Researcher: The target is the siderophore-iron reductase FhuF from Alphaproteobacteria: MIAALAPLFRGPLAPYAEALRLQADATARPGSDLTDPDFLTSQMTLFSRRFAQPERRAVASLWMKHHVSAVLTPVLAANLLLGRQMPVALEEIDVLPGPKGIAEALILPQDGTPVSRADPFARFSPLLEGHVAPLVKAVAKASGIAPKVLWSNVGNWFDGLTGEAEAMGAEGVGDARALLALERAPDGTRNPVFAAVRHTAEGRKRRVCCLRYLIPELDLCDTCPLPDPARP

The starting binder is a nanobody, numbered sequentially along its chain: QVQLQESGGGLVQPGGSLRLSCAASGFDLSNEESRWYRQAPGEEREFVAFISWFGLITNYADSVKGRFTISRDNGKNTLYLQMNSLKPEDTAVYFCVADDYLDLLSWGQGTQVTVSS

Folding the sequences together gives this model.
């Protein structure tokens, strides 16, 4: 556990206490290995063993969902709740691979710095551009999945954690919601997490399908866990 | 094997209370969004209550607001629905729903609640 993050791990984030570490581990891999085709494919293959009839694109989609949830949740939480940017750029970290193909931990070069408050993109850019974007590109190339599906998983995760952080009184919620509402980044490129989720009385509904329906033993894809019996 | 099992339904008089339980096995509820739904005979399923990943956000159908409370006990891996001030209109089969760690939409079998004098 990183000592500077100890306040995060006293509540519902307690399960994430060991996802970020400072201590070297002999079994860790360079973070850039997450963009190496052979390593990335080996990790998705291990992950796919949980399914009876895996499908390449659905496996990639679910792998990305599990990656961001497992090791990036405390990164975003530190940003939103503590105003602390964790140094998670792939070229700066090591990754500790888990036995089922999902990273167990990220090994960081230092324990974080203050977030940028210049604009919403600057606040979240080290996470989204330093870690997520290169991983999305690598996973899309390795699997043939459309990058927008992977970004929709990220947007859904980002939106969901922003809601939880608001309930915890986080100072960063305004910037996070502004990011999700901005169609374009300052450089004019499209914001890949723009409007990823609609909010309804029944909960959050994502705009882009996660493709899990391509795995026959899984129910149809929807961010709402309950299809109406009249729904497809 | 992933399983949700509801319990706690039964026959109750108007104005009474019941507590429904939904025990999860084979996966962990603590990082999943969960919901209760209900279905009366001849009716479509309707949303009752929602609880977020960390349990910090809850939402309710207008018909049950102020009377029903959704909660989760992570130590027991169990979702609850406390139902107070029950009305005949609450008569239905109640289902819990959660997304499990295999990304399956898991449904319980349902538990019957009957509110009748």
């Amino acid at each position: 556990m990183i000592a500077a993050l100890a306040p995060l791990f006293r509540g519902p984030l307690a399960p994430y206490a060991e996802a970020l570490r400072l201590q070297a581990d002999a079994t860790a891999r360079p973070g850039s290995d997450l963009t190496d085709p052979d390593f990335l494919t080996s990790q998705m293959t291990l992950f796919s063993r949980r399914f009876a009839q895996p499908e390449r694109r659905a496996v990639a989609s679910l792998w990305m969902k599990h990656h961001v949830s497992a090791v990036l949740t405390p990164v975003l939480a530190a940003n939103l709740l503590l105003g602390r940017q964790m140094p998670v750029a792939l070229e700066e970290i090591d990754v500790l691979p888990g036995p089922k193909g999902i990273a167990e931990a990220l090994i960081l070069p230092q324990d974080g710095t203050p977030v940028s408050r210049a604009d919403p993109f600057a606040r979240f850019s080290p996470l989204l551009e330093g870690h997520v974007a290169p991983l999305v590109k690598a996973v899309a190339k390795a699997s043939g999945i459309a990058p927008k599906v992977l970004w929709s998983n990220v947007g859904n995760w980002f939106d969901g954690l922003t809601g939880e952080a608001e309930a915890m009184g986080a100072e960063g919620v305004g910037d996070a919601r502004a990011l999700l509402a901005l169609e374009r980044a300052p450089d004019g490129t499209r914001n890949p997490v723009f409007a990823a989720v609609r909010h309804t009385a029944e909960g959050r509904k994502r705009r882009v399908c996660c493709l899990r329906y391509l795995i026959p033993e899984l129910d149809l894809c929807d961010t709402c866990p309950l299809p109406d019996p009249a729904r497809p | 094997q992933v399983q949700l099992q509801e319990s706690g339904g039964g026959l109750v008089q108007p104005g009474g209370s019941l507590r429904l339980s939904c025990a999860a096995s084979g996966f962990d509820l603590s990082n999943e969004e969960s919901r209760w739904y209900r279905q009366a005979p001849g009716e479509e399923r309707e949303f009752v209550a929602f609880i977020s990943w960390f349990g910090l956000i809850t939402n309710y159908a207008d018909s049950v607001k102020g009377r029903f409370t959704i909660s989760r006990d992570n130590g027991k891996n169990t979702l609850y629905l406390q139902m107070n001030s029950l009305k005949p209109e609450d008569t239905a089969v109640y289902f819990c729903v959660a997304d499990d760690y295999l990304d399956l939409l898991s449904w319980g079998q349902g538990t019957q609640v009957t509110v009748s004098s």

Modeller: All structures and binding outcomes here are computed predictions, not measurements.

Researcher: Is the binder variant L56->A/I57->H predicted to strengthen or weaken binding?

Modeller: Predicted to weaken it. Both substitutions remove branched hydrophobic side chains from CDR2, but neither design has a reliable pose, so contacts cannot explain the result. The starting design remains the template, meaning the best design so far, on which each variant is built.

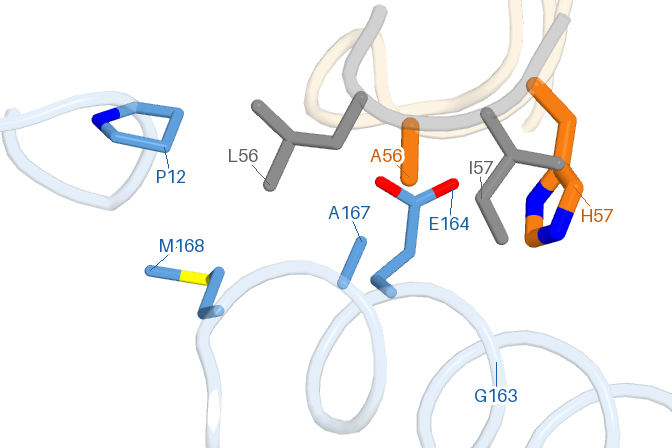
L56->A/I57->H with target P12, E164 and M168, showing old side chains in gray, new ones in orange and target residues in blue. These views use one predicted model apiece and draw its polar contacts as dashes; the text follows the consensus of the predictions, so the two can differ.

Researcher: Is D103->F/L105->E a better binder than the template?

Modeller: No, it is predicted to be poorer. CDR3 loses one negative charge and gains another, and its placement on the target stays uncertain. Neither substitution is kept.

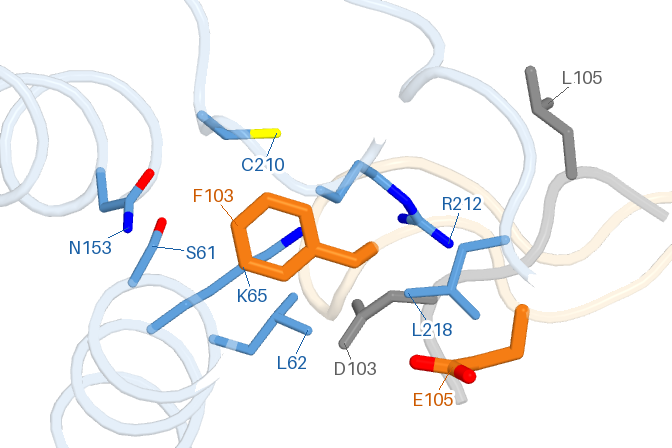
D103->F/L105->E with target L62, K65, R212 and L218.

Researcher: Is complex formation favoured or disfavoured by L102->W/L105->E?

Modeller: Disfavoured in the prediction, so the template stands. This variant shares glutamate at binder position 105 with the previous one, but without a dependable pose or a separate comparison, the cause is open.

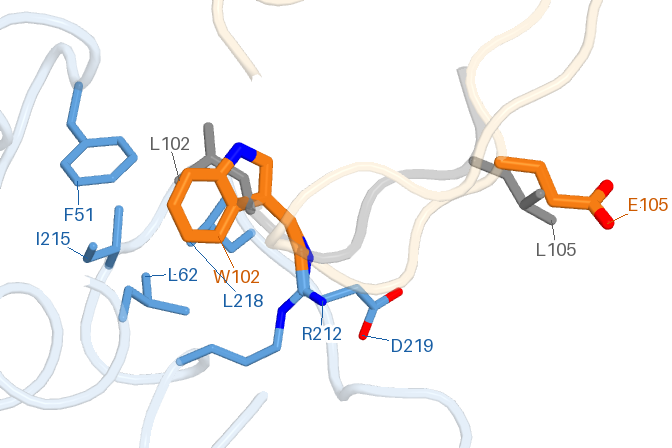
L102->W/L105->E with target F51, R212 and D219, the old binder overlaid on the new pose.

Researcher: Does L56->A/N59->S/L105->V weaken or strengthen the association?

Modeller: It weakens the modelled association and is dropped. All three side chains, in CDR2 and CDR3, get smaller, and there is still no trustworthy interface to interpret.

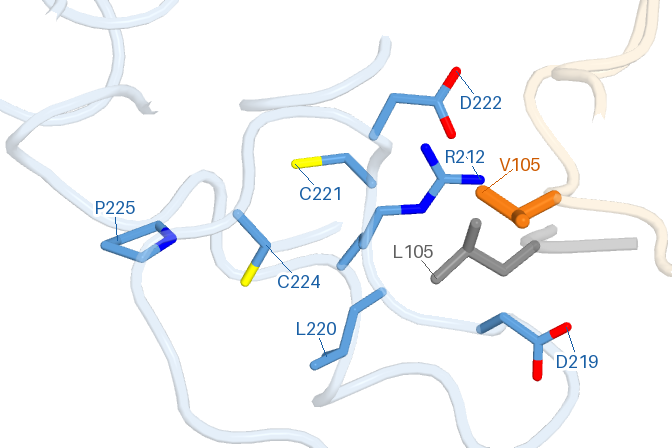
L105->V with target R212, D219 and D222.

Researcher: Where does F54->L/L105->K fall: stronger binder, weaker binder or no change?

Modeller: A stronger predicted binder, and the new template. A defined pose now appears. In CDR2, L54 rests against target P12, L13 and E164, and its backbone hydrogen-bonds to E164. In CDR3, K105 lies against target D219 and forms a salt bridge with D222. Lysine plausibly suits that acidic loop better than leucine, glutamate or valine, though its effect cannot be separated from that of L54.

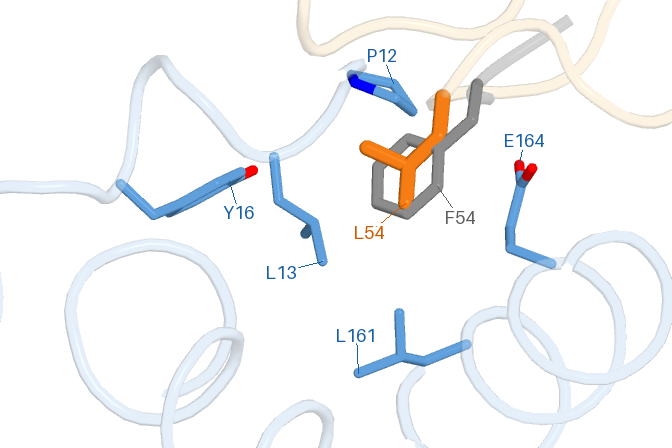
F54->L with target P12, L13 and E164.

Researcher: Is Y101->F/L102->W/D103->F predicted to strengthen or weaken binding?

Modeller: Predicted to strengthen it greatly, and all three CDR3 substitutions carry forward. Before, the backbone of binder Y101 hydrogen-bonds to target R50, and binder L102 leans on the same arginine. Binder D103 forms salt bridges with target R50 and K65 and hydrogen bonds with H66 and R212.

Afterwards, F101 nestles among target F47, H66, K100 and I102, with a backbone hydrogen bond to H66. W102 contacts target F47, R50, F51 and K100 and hydrogen-bonds to the F47 backbone. F103 fits against target F47, L62, K65 and H66. Covering this largely helical patch with aromatic rings seems to outweigh the lost polar bonds, although no single substitution can be credited.

Elsewhere, binder E32 pairs with target K65, binder L104 reaches target R50, and the K105 salt bridge moves from target D222 to D219. Binder D99 also no longer sits near the like-charged D222.

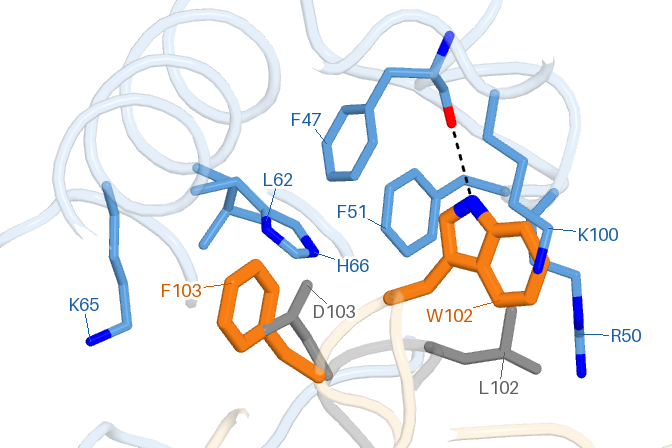
L102->W/D103->F with target F47, R50, F51, L62, K65 and H66.

Researcher: Does R35->F/I57->K/F103->Y bind better than the template?

Modeller: No, it is predicted to bind far more poorly, with no settled pose, and is discarded. In the template, R35 of CDR1 forms a salt bridge with target D222, which phenylalanine cannot make. Binder I57 touches target G163 and E164, and tyrosine at binder position 103 adds a hydroxyl to a ring packed against target F47 and L62. Any of these changes could contribute.

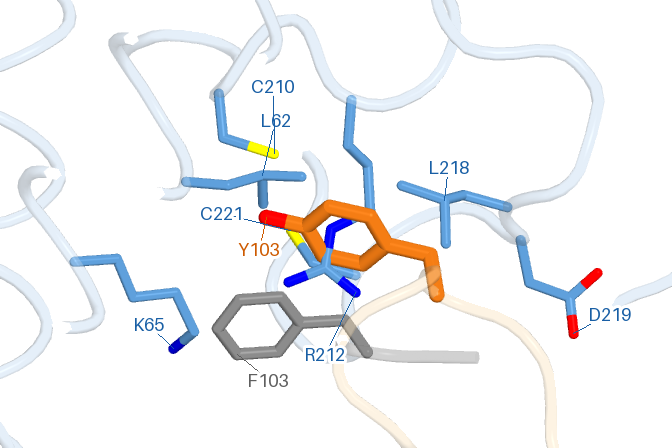
F103->Y with target L62, K65 and R212, the variant overlaid on the template's pose.

Researcher: Does G26->Q/G55->H/L104->Y favour or disfavour complex formation?

Modeller: It is predicted to disfavour it heavily, so the template stays. There, binder G26 has no lasting contact, G55 only grazes target E164, and binder L104 sits among target R50, F51, E217 and L218. Larger side chains at 55 or 104 may crowd the interface, but the variant's pose is too uncertain to tell.

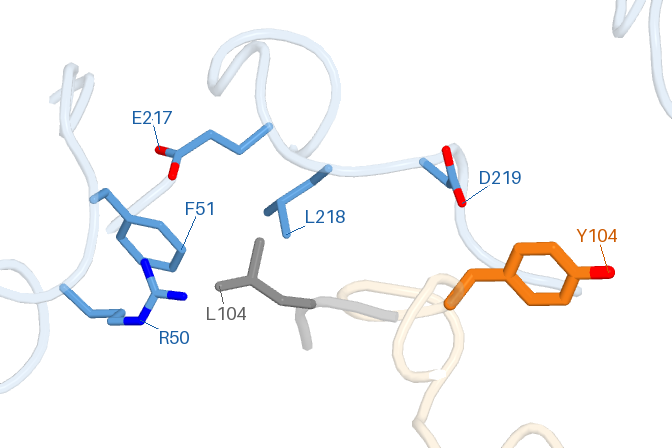
L104->Y with target R50, F51, E217 and L218, the variant overlaid on the template's pose.

Researcher: Does W53->Y/L56->A weaken or strengthen the association?

Modeller: It strengthens the predicted association, and both CDR2 substitutions join the template. W53 contacts target T73 and L161, whereas Y53 lies against target E164. Shortening binder L56 gives up target P12, A167 and M168 but preserves packing and a backbone hydrogen bond with E164.

Binder G55 gains its own backbone bond to E164, while binder L54 reaches target M168 and framework N74 meets target P12. Smaller side chains may let the loop settle around the glutamate. Since L56->A also appears in two earlier losing variants, any benefit probably depends on context.

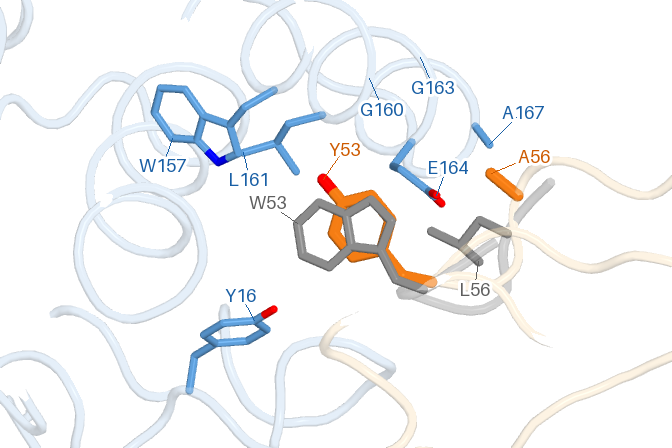
W53->Y/L56->A with target L161, E164 and A167.

Researcher: Is E32->Q/S34->L/K105->E stronger, weaker or unchanged?

Modeller: Much weaker in the prediction, with no reliable pose, and it is not kept. The template has salt bridges from binder E32 to target K65 and from binder K105 to target D219. The variant neutralises E32 and reverses the charge at 105, which likely costs both. Binder S34 has no consistent contact to lose.

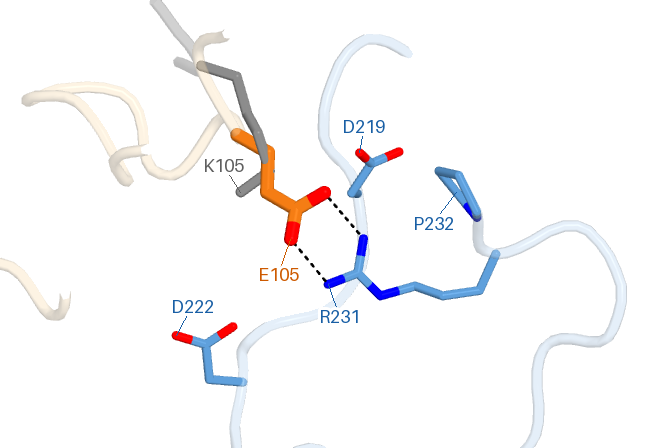
K105->E with target D219 and D222.

Researcher: Is S52->G/K105->E predicted to strengthen or weaken binding?

Modeller: Predicted to weaken it sharply, leaving the pose unresolved and the template in place. Glycine removes the hydroxyl of S52, which hydrogen-bonds to target E164, and glutamate replaces the lysine paired with target D219. Both losses may matter.

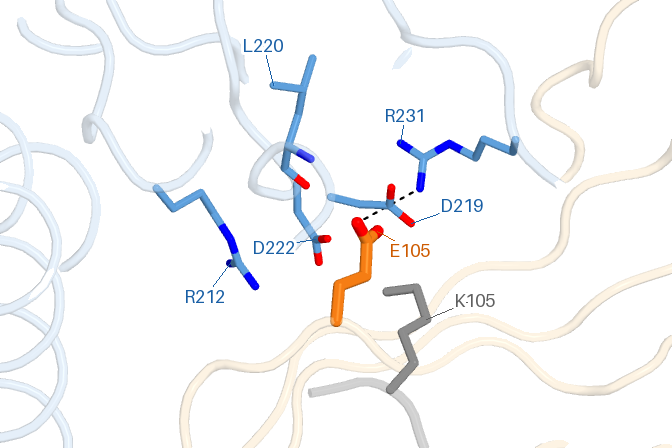
K105->E with target R212, D219 and D222.

Researcher: Is S30->V/D99->E a better binder than the template?

Modeller: No, they are predicted to be on par, so the template is unchanged. In CDR1, S30 touches target P15, and V30 adds target Y16. In CDR3, D99 only brushes target R212, while the longer E99 forms a salt bridge with it. The contacts do not explain why these additions bring no gain.

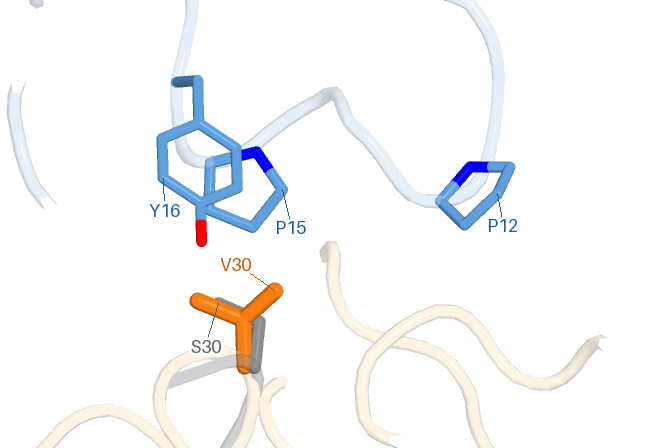
S30->V with target P12, P15 and Y16.

Researcher: Is complex formation favoured or disfavoured by I57->H/L104->I/K105->E?

Modeller: Strongly disfavoured in the prediction, without a dependable pose, so it is set aside. Binder I57 has no steady contact in this template. Isoleucine at 104 branches closer to the backbone and may fit less well against target F51 and L218, and the salt bridge to target D219 again loses its lysine.

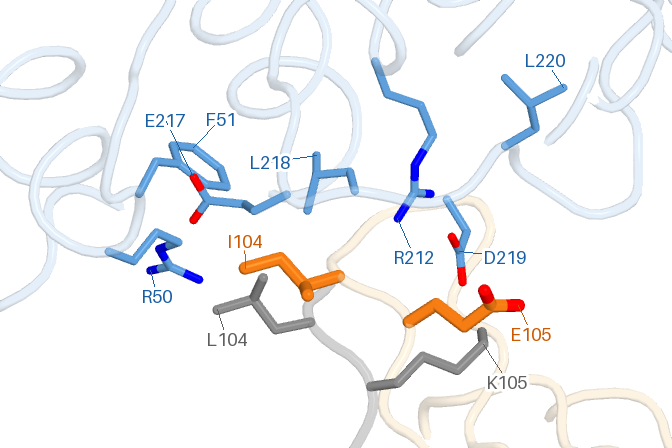
L104->I/K105->E with target R50, F51, L218 and D219.

Researcher: Does N31->G/K105->E weaken or strengthen the association?

Modeller: It weakens the modelled association, and the template holds. Binder N31 only skims target Y16, H66 and S69, and G31 keeps just the faint S69 contact. E105 now sits close to target D219, putting like charges where the template has a salt bridge. Repulsion would fit every variant with glutamate here, although that substitution never appears alone.

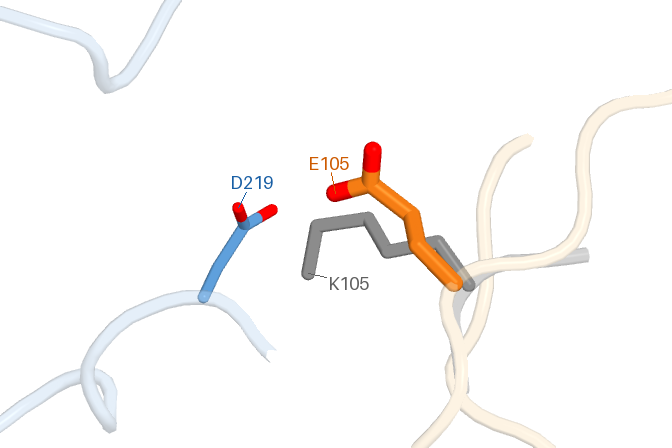
K105->E with target D219.

Researcher: Which design is best overall?

Modeller: The one carrying W53->Y/F54->L/L56->A/Y101->F/L102->W/D103->F/L105->K, which has a confidently modelled interface and is predicted to bind far better than the start: QVQLQESGGGLVQPGGSLRLSCAASGFDLSNEESRWYRQAPGEEREFVAFISYLGAITNYADSVKGRFTISRDNGKNTLYLQMNSLKPEDTAVYFCVADDFWFLKSWGQGTQVTVSS

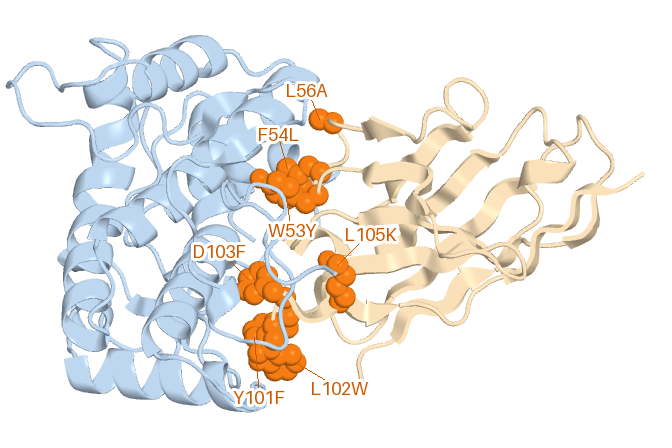
The whole final complex, with the target pale blue, the binder pale orange and side chains that differ from the start as orange spheres.

Researcher: What does this target want from a binder?

Modeller: The predictions favour a hydrophobic CDR3, with aromatic F101, W102 and F103 around target F47, and binder L104 against target F51 and L218. They favour complementary charges alongside it: binder K105, R35 and E32 facing target D219, D222 and K65, respectively. In CDR2, they favour S52, Y53, L54, G55 and A56, which surround target E164 with packing and hydrogen bonds while the leucine reaches target P12, L13 and M168.

The clearest thing to avoid is glutamate at binder position 105. Variants that remove R35, E32 or S52, enlarge G55 or F103, or reshape L104 are also predicted to bind worse, though each of those substitutions comes with others that may share the blame.